Substitutions in a minibinder against a bacterial pentapeptide repeat protein

The target is a bacterial pentapeptide repeat-containing protein.

Target sequence: MDFTAHQAPMALQRLKDQGGFNGDRIESCAMPTVFASGSDWLRTVVEKSDLAEGNLAGTRIRETTFAHTALRKARLRAARLERVELYFCDLNEIDAAQLSGRRLKVHGCEAMNAVFSGASLSVARFEDTKLYRAKFDGALIVRTVFADARLGAASMEKADFSGAKLIDVSMRGANLMAASFARAMLIGVDLRDAALAGADFSGATTIGCRLPAEFGS

Starting binder sequence: DDDNKDPYKILTPEEQEEVFDRLFEKYYNEKAERFFKKAEGYSKDWVLRTAKRIIRKNDIQLGTRKEIREYVKTILSVFLGSDDDADEDR

Predicted complex (target, then binder):
Amino acid sequence: MDFTAHQAPMALQRLKDQGGFNGDRIESCAMPTVFASGSDWLRTVVEKSDLAEGNLAGTRIRETTFAHTALRKARLRAARLERVELYFCDLNEIDAAQLSGRRLKVHGCEAMNAVFSGASLSVARFEDTKLYRAKFDGALIVRTVFADARLGAASMEKADFSGAKLIDVSMRGANLMAASFARAMLIGVDLRDAALAGADFSGATTIGCRLPAEFGS
Amino acid sequence: DDDNKDPYKILTPEEQEEVFDRLFEKYYNEKAERFFKKAEGYSKDWVLRTAKRIIRKNDIQLGTRKEIREYVKTILSVFLGSDDDADEDR
């Protein structure tokens, strides 16, 4: 079903009655603080909508696109995402701790101070995305692509970037202590002022990277 | 045929550009035949221009065939995929 701006109450009622969305389109709907915890979102398109501070904790989201949509401070803790795309969204200050994501695509988003601690991400892409001060501590970020991503002052202690591809990425001042970049590809990655104690670069490819002064070349 | 030439020879700026374009074309075509699922916003020209923009922005030095080959292959794996990504599509 297609929900437009004046139909936001109907979209909220669908969520209450059906426990989620399936094959729906939500366009220009104001649903701030929406309560969607544990809901199931399948083959849905959300665009130009407001879900700021929404409770999406434990939500199962599959084959769904969010475009030009506000999700600032949304709660996505322990959400399960598969084949989810976010384009030009406001993801600032989301709580995505313990989020599970496969084939997650994040493009042109703002995600400053976003929390992905303990998240499990595979075959994900973060492109043209601002992630300043984001937290990825202990996250599994295997075979994930970061392209034109800003991770300045991010916290990524013990994160697993094995097999990741990082191109034109700033991690200036980031905490990467005990992180793994085993077999990763790093092109044009700025690691100046990053904390790299215990980080593993076994088998990594590095081209045009900038390293902290104390790090061996 | 760049495979038959010294991979470590320092190339002139003109040679670097010529070799880059040849290797980009070669490896792009190889990947497009195998892994190209779609190019929503990733036209061949866009990837080529982006690859060169990244070199310029990060002051990357690609003076030899070996360096150019490694860079081109890595860039293409980022935007078009790799053998590791192919396993996920099964």

All structures and outcomes described here reflect a model's prediction of the interface, and none is a laboratory measurement.

The first variant changes binder Ile60 to Glu. This loop isoleucine lies at the edge of contact with target Ile187, Ile207 and Gly208. Predicted affinity falls sharply, and the starting design remains the current lead. The variant cannot be placed on the target with confidence, so its contacts are unknown. A likely cause is the cost of holding a carboxylate beside nonpolar side chains that cannot replace its hydrogen bonds to water.

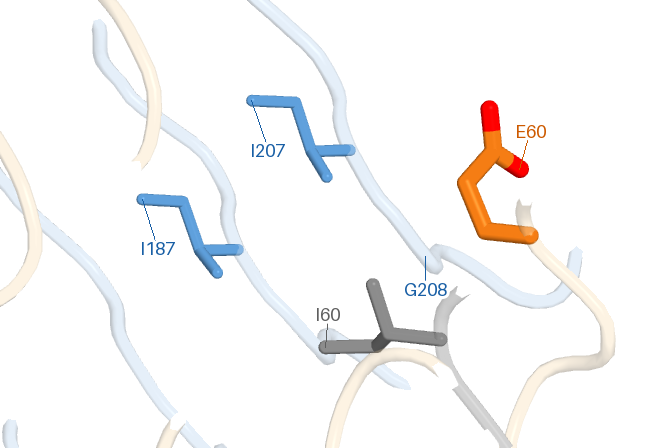
Binder Ile60 to Glu near target Ile187, Ile207 and Gly208, with the old side chain in gray, the new one in orange and target residues in blue. Each close-up shows one of several predicted models, with close polar atoms joined by dashes; a bond that most other predictions lack is treated as absent in the text.

Glu88 to Asp shortens an acidic side chain in the binder's C-terminal loop, where the glutamate rests against target Arg143 and forms a salt bridge with it. Predicted affinity is essentially unchanged, and the substitution is not kept. Asp88 pairs with target Arg103 and Arg143, while binder Ile54 loses contact with target Ile167. This cluster of arginines appears to accommodate either length of acid.

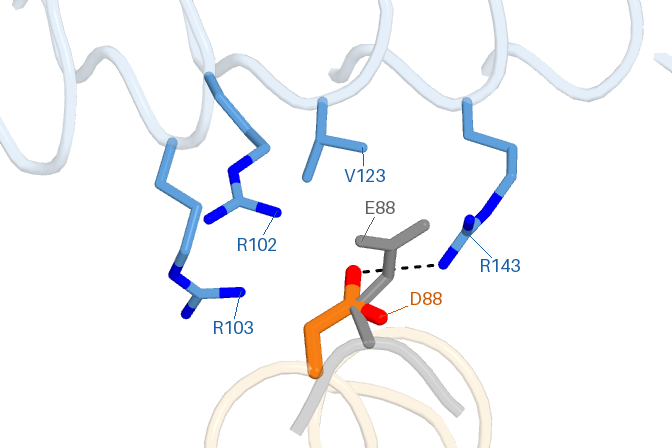
Binder Glu88 to Asp, with target Arg102, Arg103, Val123 and Arg143.

The next variant combines Tyr42 to Trp, in a binder loop, with Val78 to Glu, in helix 4. The tyrosine hydrogen-bonds to target Glu127, and the valine lies against target Lys165 and Ile167 while its backbone bonds to Arg125. The pair scores far below the current lead and is dropped. No reliable binding mode emerges. Loss of the tyrosine hydroxyl and a new charge beside Ile167 are both plausible causes, but this variant cannot separate them.

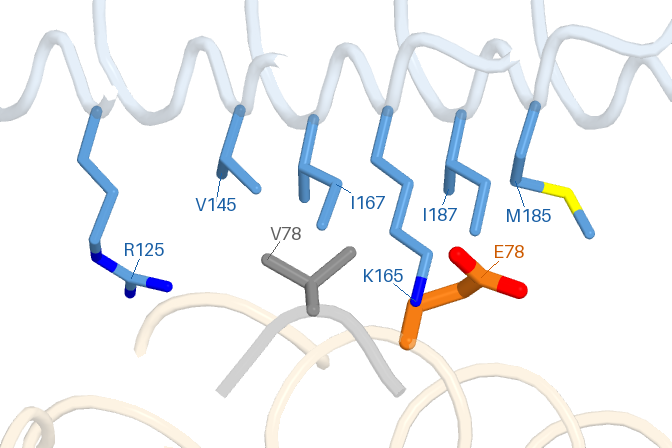
Binder Val78 to Glu, with target residues including Arg125, Lys165 and Ile167.

In binder helix 3, Arg53 to Ala removes a side chain that forms a salt bridge with target Asp168. The variant scores about level with the current lead, which stays in place. Ala53 has no persistent target contact. Elsewhere, binder Ser77 gains a hydrogen bond to target Lys165, and binder Glu88 parts from target Arg143. The Arg53 bridge seems dispensable, perhaps because binder Lys57 also pairs with Asp168.

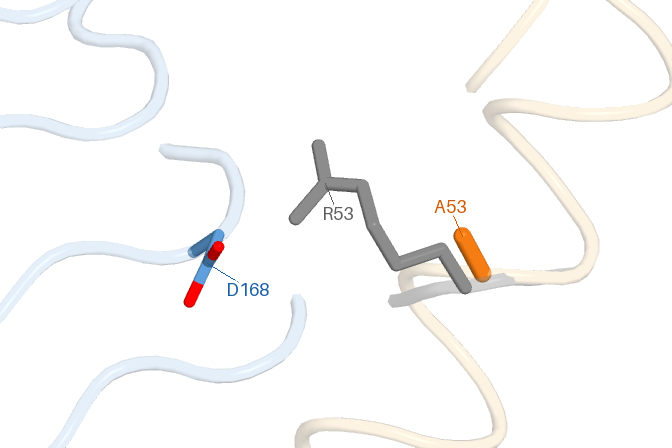
Binder Arg53 to Ala, with target Asp168.

Glu70 to Tyr and Glu88 to Phe together replace binder acids with aromatic rings. Glu70, in helix 4, touches target Ile207, and Glu88 pairs with target Arg143. The calculation shows no real preference, and neither substitution is carried forward. Tyr70 hydrogen-bonds to target Thr205 and lies against it and Ile207, while Phe88 meets target Arg102 and Val123. The new packing may simply offset the lost salt bridge, or both positions may contribute little.

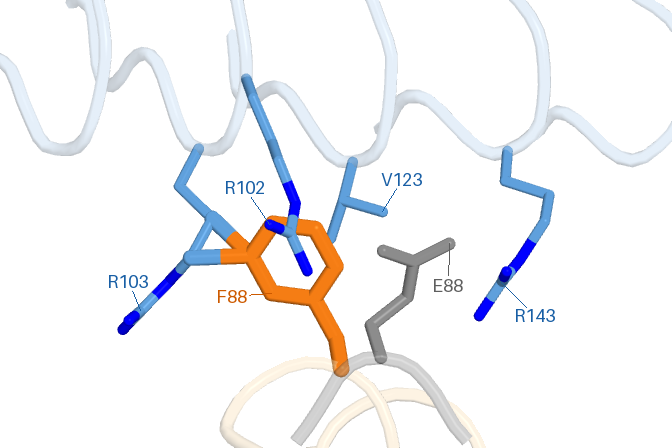
Binder Glu88 to Phe, with target Arg102, Arg103, Val123 and Arg143.

Ile75 to Tyr and Val78 to Trp enlarge neighboring side chains on binder helix 4. Ile75 contacts target Ile167 and Ile187, and Val78 contacts target Lys165 and Ile167. Predicted affinity is lower, so the starting design is retained. The modelled complex is too uncertain for contacts to be assigned. The helix probably sits too close to the target to fit both rings, although either one alone could be responsible.

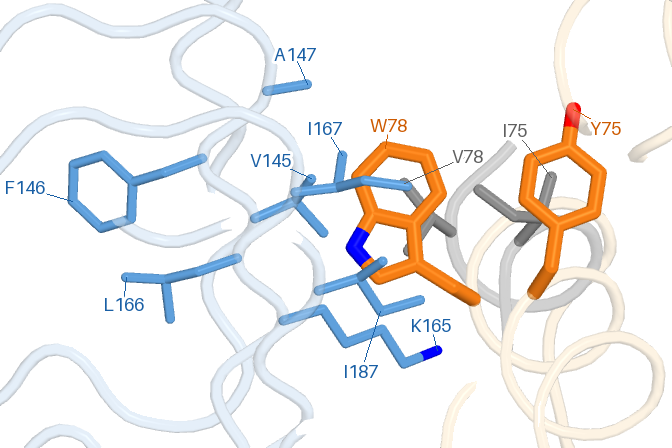
Binder Ile75 to Tyr and Val78 to Trp, with target residues including Lys165, Ile167 and Ile187.

Gly41 to Glu adds a side chain in binder helix 2, at a position with no stable target contact. Predicted affinity rises, and this variant becomes the current lead. Glu41 forms a salt bridge with target Lys105. The gain comes even though binder Lys38 now approaches the similarly charged target Arg125 and binder Glu88 loses its bridge to target Arg143. The new charge pair is the likely reason, and replacing a flexible glycine may also steady the helix.

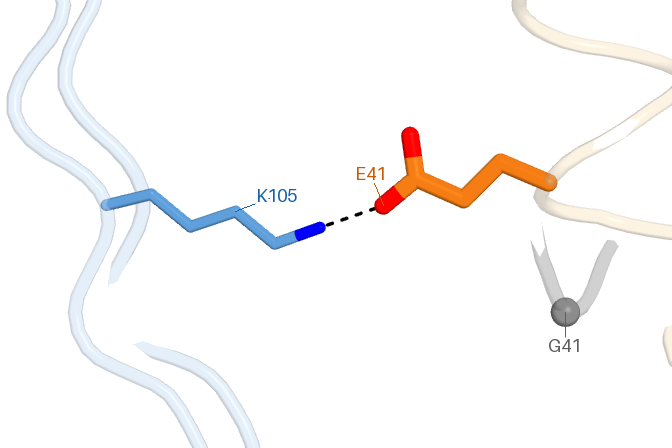
Binder Gly41 to Glu, with target Lys105.

On that background, Asn58 to Trp places a large ring in binder helix 3, where the asparagine touches only target Gly188. The substitution is favored by the calculation and joins Glu41 in the current lead. Trp58 hydrogen-bonds to target Asp168 and spreads across Asp168, Gly188, Val189, Asp190 and Arg210, all in target loops. Because glycine has no side chain, Gly188 probably leaves room for the flat indole, which can cover this surface while still offering a hydrogen-bond donor.

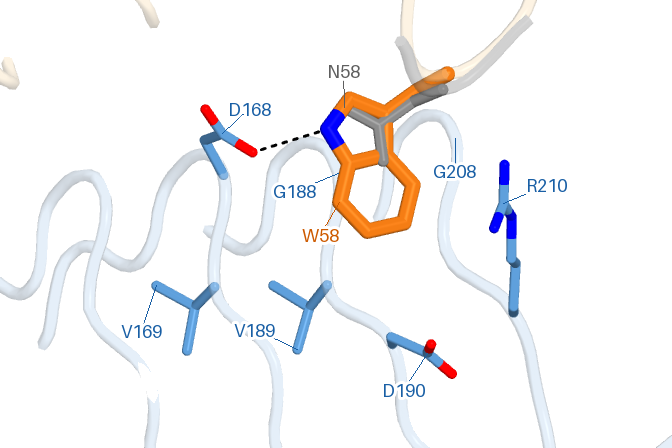
Binder Asn58 to Trp, with target residues including Asp168, Gly188, Val189, Asp190 and Arg210.

Asp84 to Glu lengthens a residue in the binder's C-terminal loop that makes a backbone hydrogen bond with target Arg143. Predicted affinity holds about steady, and the current lead keeps Asp84. Glu84 makes the same bond, as might be expected for an interaction that does not depend on side-chain length.

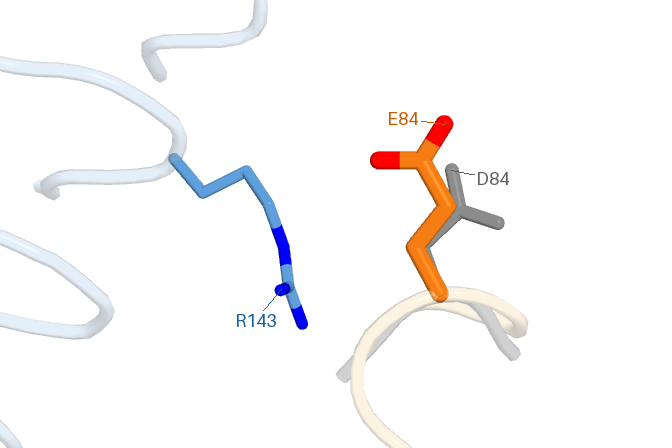
Binder Asp84 to Glu, with target Arg143.

In binder helix 4, Phe79 to Thr exchanges a ring resting on target Ile167 for a small polar group. The variant scores below the current lead and is set aside. Thr79 only grazes target Arg125 and no longer reaches Ile167. This suggests that position 79 needs a nonpolar side chain long enough to span the gap to the target.

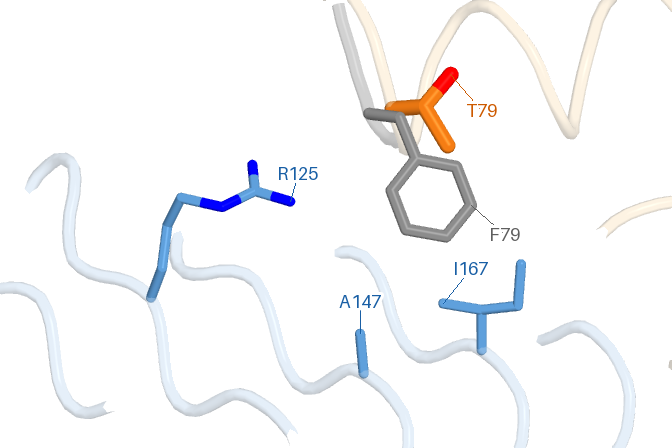
Binder Phe79 to Thr, with target Arg125, Ala147 and Ile167.

Phe36 to Pro, in binder helix 2, is tested with Ile54 to Val, in helix 3. Phe36 makes no lasting contact with the target, whereas Ile54 touches target Ile167 and Asp168. Predicted affinity is higher, and both substitutions enter the current lead. Pro36 also stays off the target, and Val54 keeps only the Ile167 contact. Binder Tyr42 and Ser77 gain packing against target Arg125 and Met185, respectively, while binder Ser82 and Asp85 lose polar links to target Lys165. The binder may settle a little differently, but the contacts do not clearly explain the gain or assign it to either substitution.

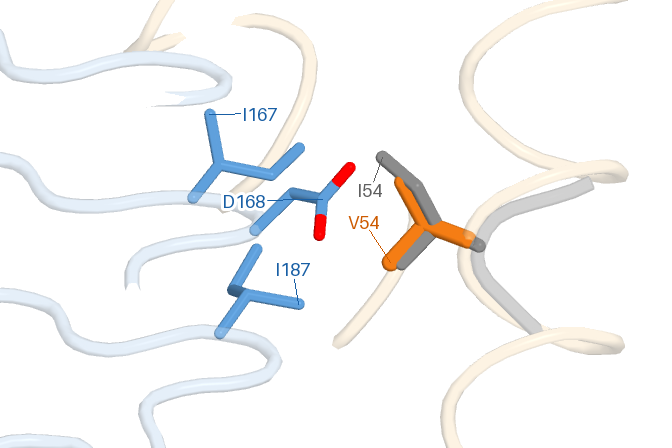
Binder Ile54 to Val, with target Ile167, Asp168 and Ile187.

Another variant pairs Ile55 to Met with Ser77 to Thr. Ile55, in binder helix 3, has no regular partner on the target. Ser77, in helix 4, hydrogen-bonds to target Lys165 through both backbone and side chain and touches target Met185. The result is about even with the current lead, and neither change is adopted. Met55 remains out of contact, and Thr77 lies against Lys165 and Met185 without the hydrogen bonds. Added packing may compensate for their loss.

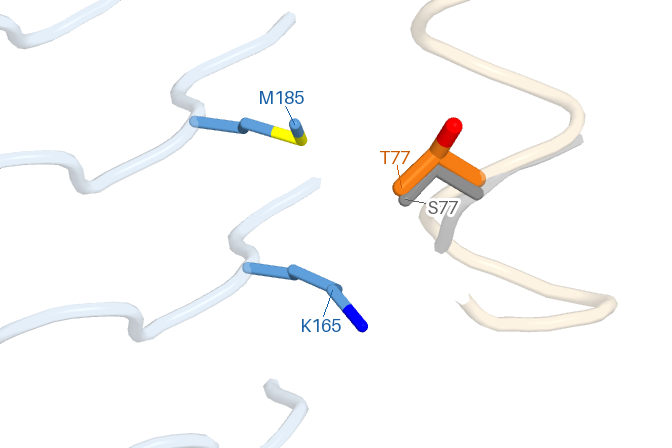
Binder Ser77 to Thr, with target Lys165 and Met185.

Tyr42 to His alters the binder loop residue that now hydrogen-bonds to target Arg125 and Glu127 and leans on Arg125. The calculation disfavors the substitution, so tyrosine stays. His42 makes only marginal contact with Glu127. Binder Ser77 also loses its backbone bond to target Lys165 and its contact with Met185, and binder Phe79 leaves target Ile167. Histidine is probably too short to stand in for the phenol, and the effect seems to spread to the seating of helix 4.

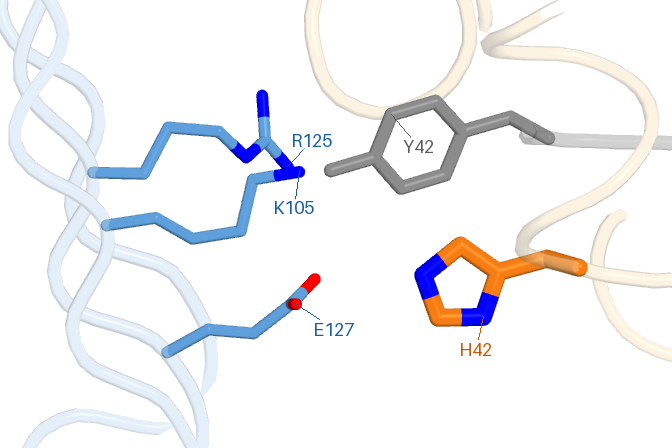
Binder Tyr42 to His, with target Lys105, Arg125 and Glu127.

Ile75 to Tyr returns, this time with Phe79 to Gly. In the current lead, both of these helix 4 residues contact target Ile167. Predicted affinity falls steeply, and the pair is rejected. Tyr75 reaches target Ile167 and Ile187, but Gly79 has no consistent contact, and binder Tyr42 no longer rests on target Arg125. Given the result with Thr79, removal of the phenyl ring is a likely contributor. Glycine may also loosen the helix, and a penalty from Tyr75 cannot be excluded.

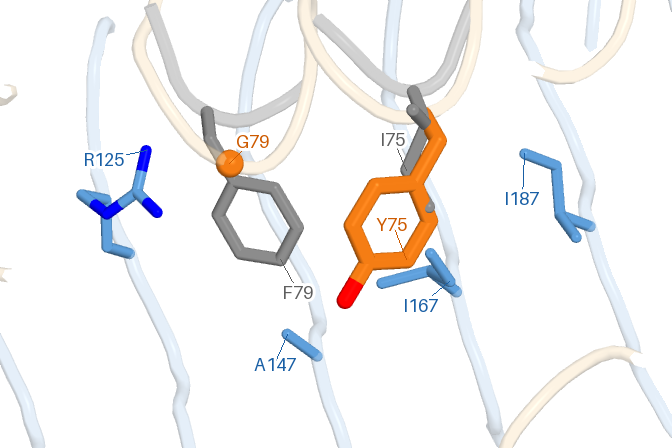
Binder Ile75 to Tyr and Phe79 to Gly, with target Arg125, Ala147, Ile167 and Ile187.

Thr74 to Ala and Ile75 to Val trim adjacent side chains on binder helix 4. The threonine sits against target Met185 and Ile187, and the isoleucine against target Ile167. This variant scores above the current lead and replaces it. Ala74 and Val75 keep the same partners, and binder Ser82 regains its hydrogen bond to target Lys165. Alanine suits a helix and removes a hydroxyl from a nonpolar patch, while valine may ease the fit, but their separate contributions are unresolved.

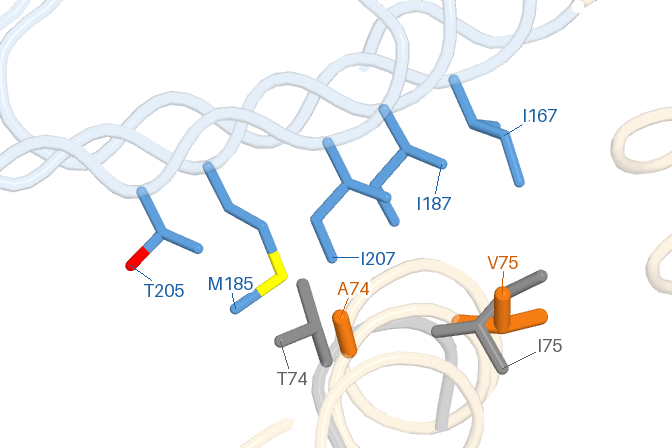
Binder Thr74 to Ala and Ile75 to Val, with target residues including Ile167, Met185 and Ile187.

Arg53 to Phe is combined with Ala74 to Met. Binder Arg53 pairs with target Asp168, and binder Ala74 touches target Met185 and Ile187. Predicted affinity shows little change, and the current lead stands. Phe53 only brushes Asp168. Met74 keeps the alanine's partners and extends to target Thr205 and Ile207, while binder Val78 loses contact with target Lys165. Position 74 thus appears to accept a longer nonpolar side chain, though the wider contact brings no net gain in this pairing.

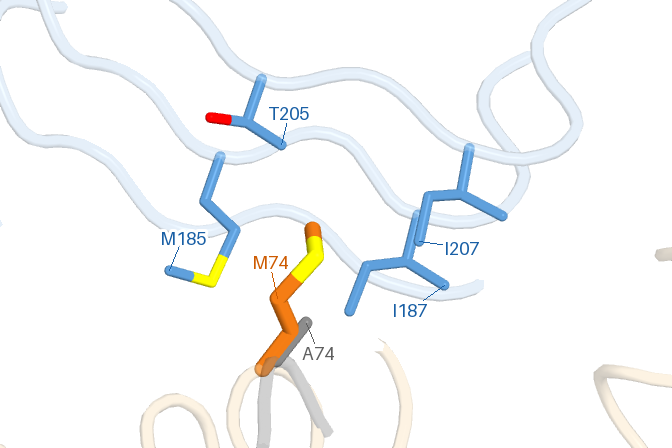
Binder Ala74 to Met, with target Met185, Ile187, Thr205 and Ile207.

The best design overall carries Phe36 to Pro, Gly41 to Glu, Ile54 to Val, Asn58 to Trp, Thr74 to Ala and Ile75 to Val. Its predicted affinity is far higher than that of the starting design, and its interface is modelled with confidence.

Final binder sequence: DDDNKDPYKILTPEEQEEVFDRLFEKYYNEKAERFPKKAEEYSKDWVLRTAKRVIRKWDIQLGTRKEIREYVKAVLSVFLGSDDDADEDR

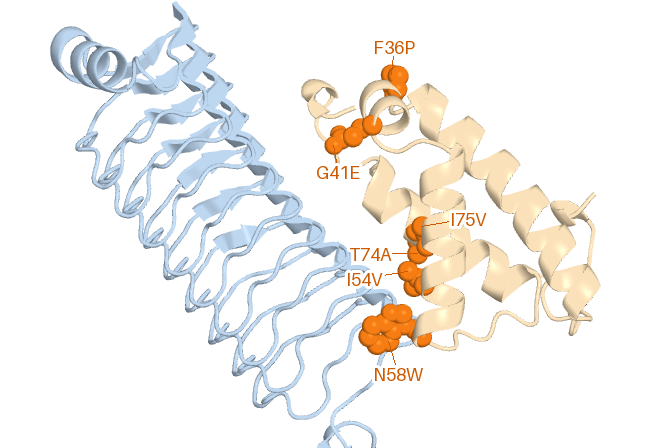
The whole final complex, with the target in pale blue, the binder in pale orange and side chains that differ from the start as orange spheres.

Against this target, the predictions favor a binder that covers the strand residues Ile167, Met185, Ile187 and Ile207 with nonpolar side chains of suitable size. On the binder, these are compact residues at positions 54, 75 and 78, alanine or possibly methionine at 74, isoleucine at 60 and the longer phenylalanine at 79. The preferences at 54, 74, 75 and 78 rest on paired substitutions and are less certain. Around this patch, single substitutions support tryptophan at 58 over the target loops near Gly188, glutamate at 41 opposite target Lys105, and tyrosine at 42 against target Arg125 and Glu127.

Binder positions 53, 55, 70, 77, 84 and 88 tolerate the changes tested without predicted benefit, even where contacts are added. The calculation disfavors an acid at 60 and smaller side chains at 42 or 79. It also disfavors the combinations that put tyrosine at 75 or glutamate or tryptophan at 78, which suggests keeping charge and extra bulk away from these positions facing target Ile167.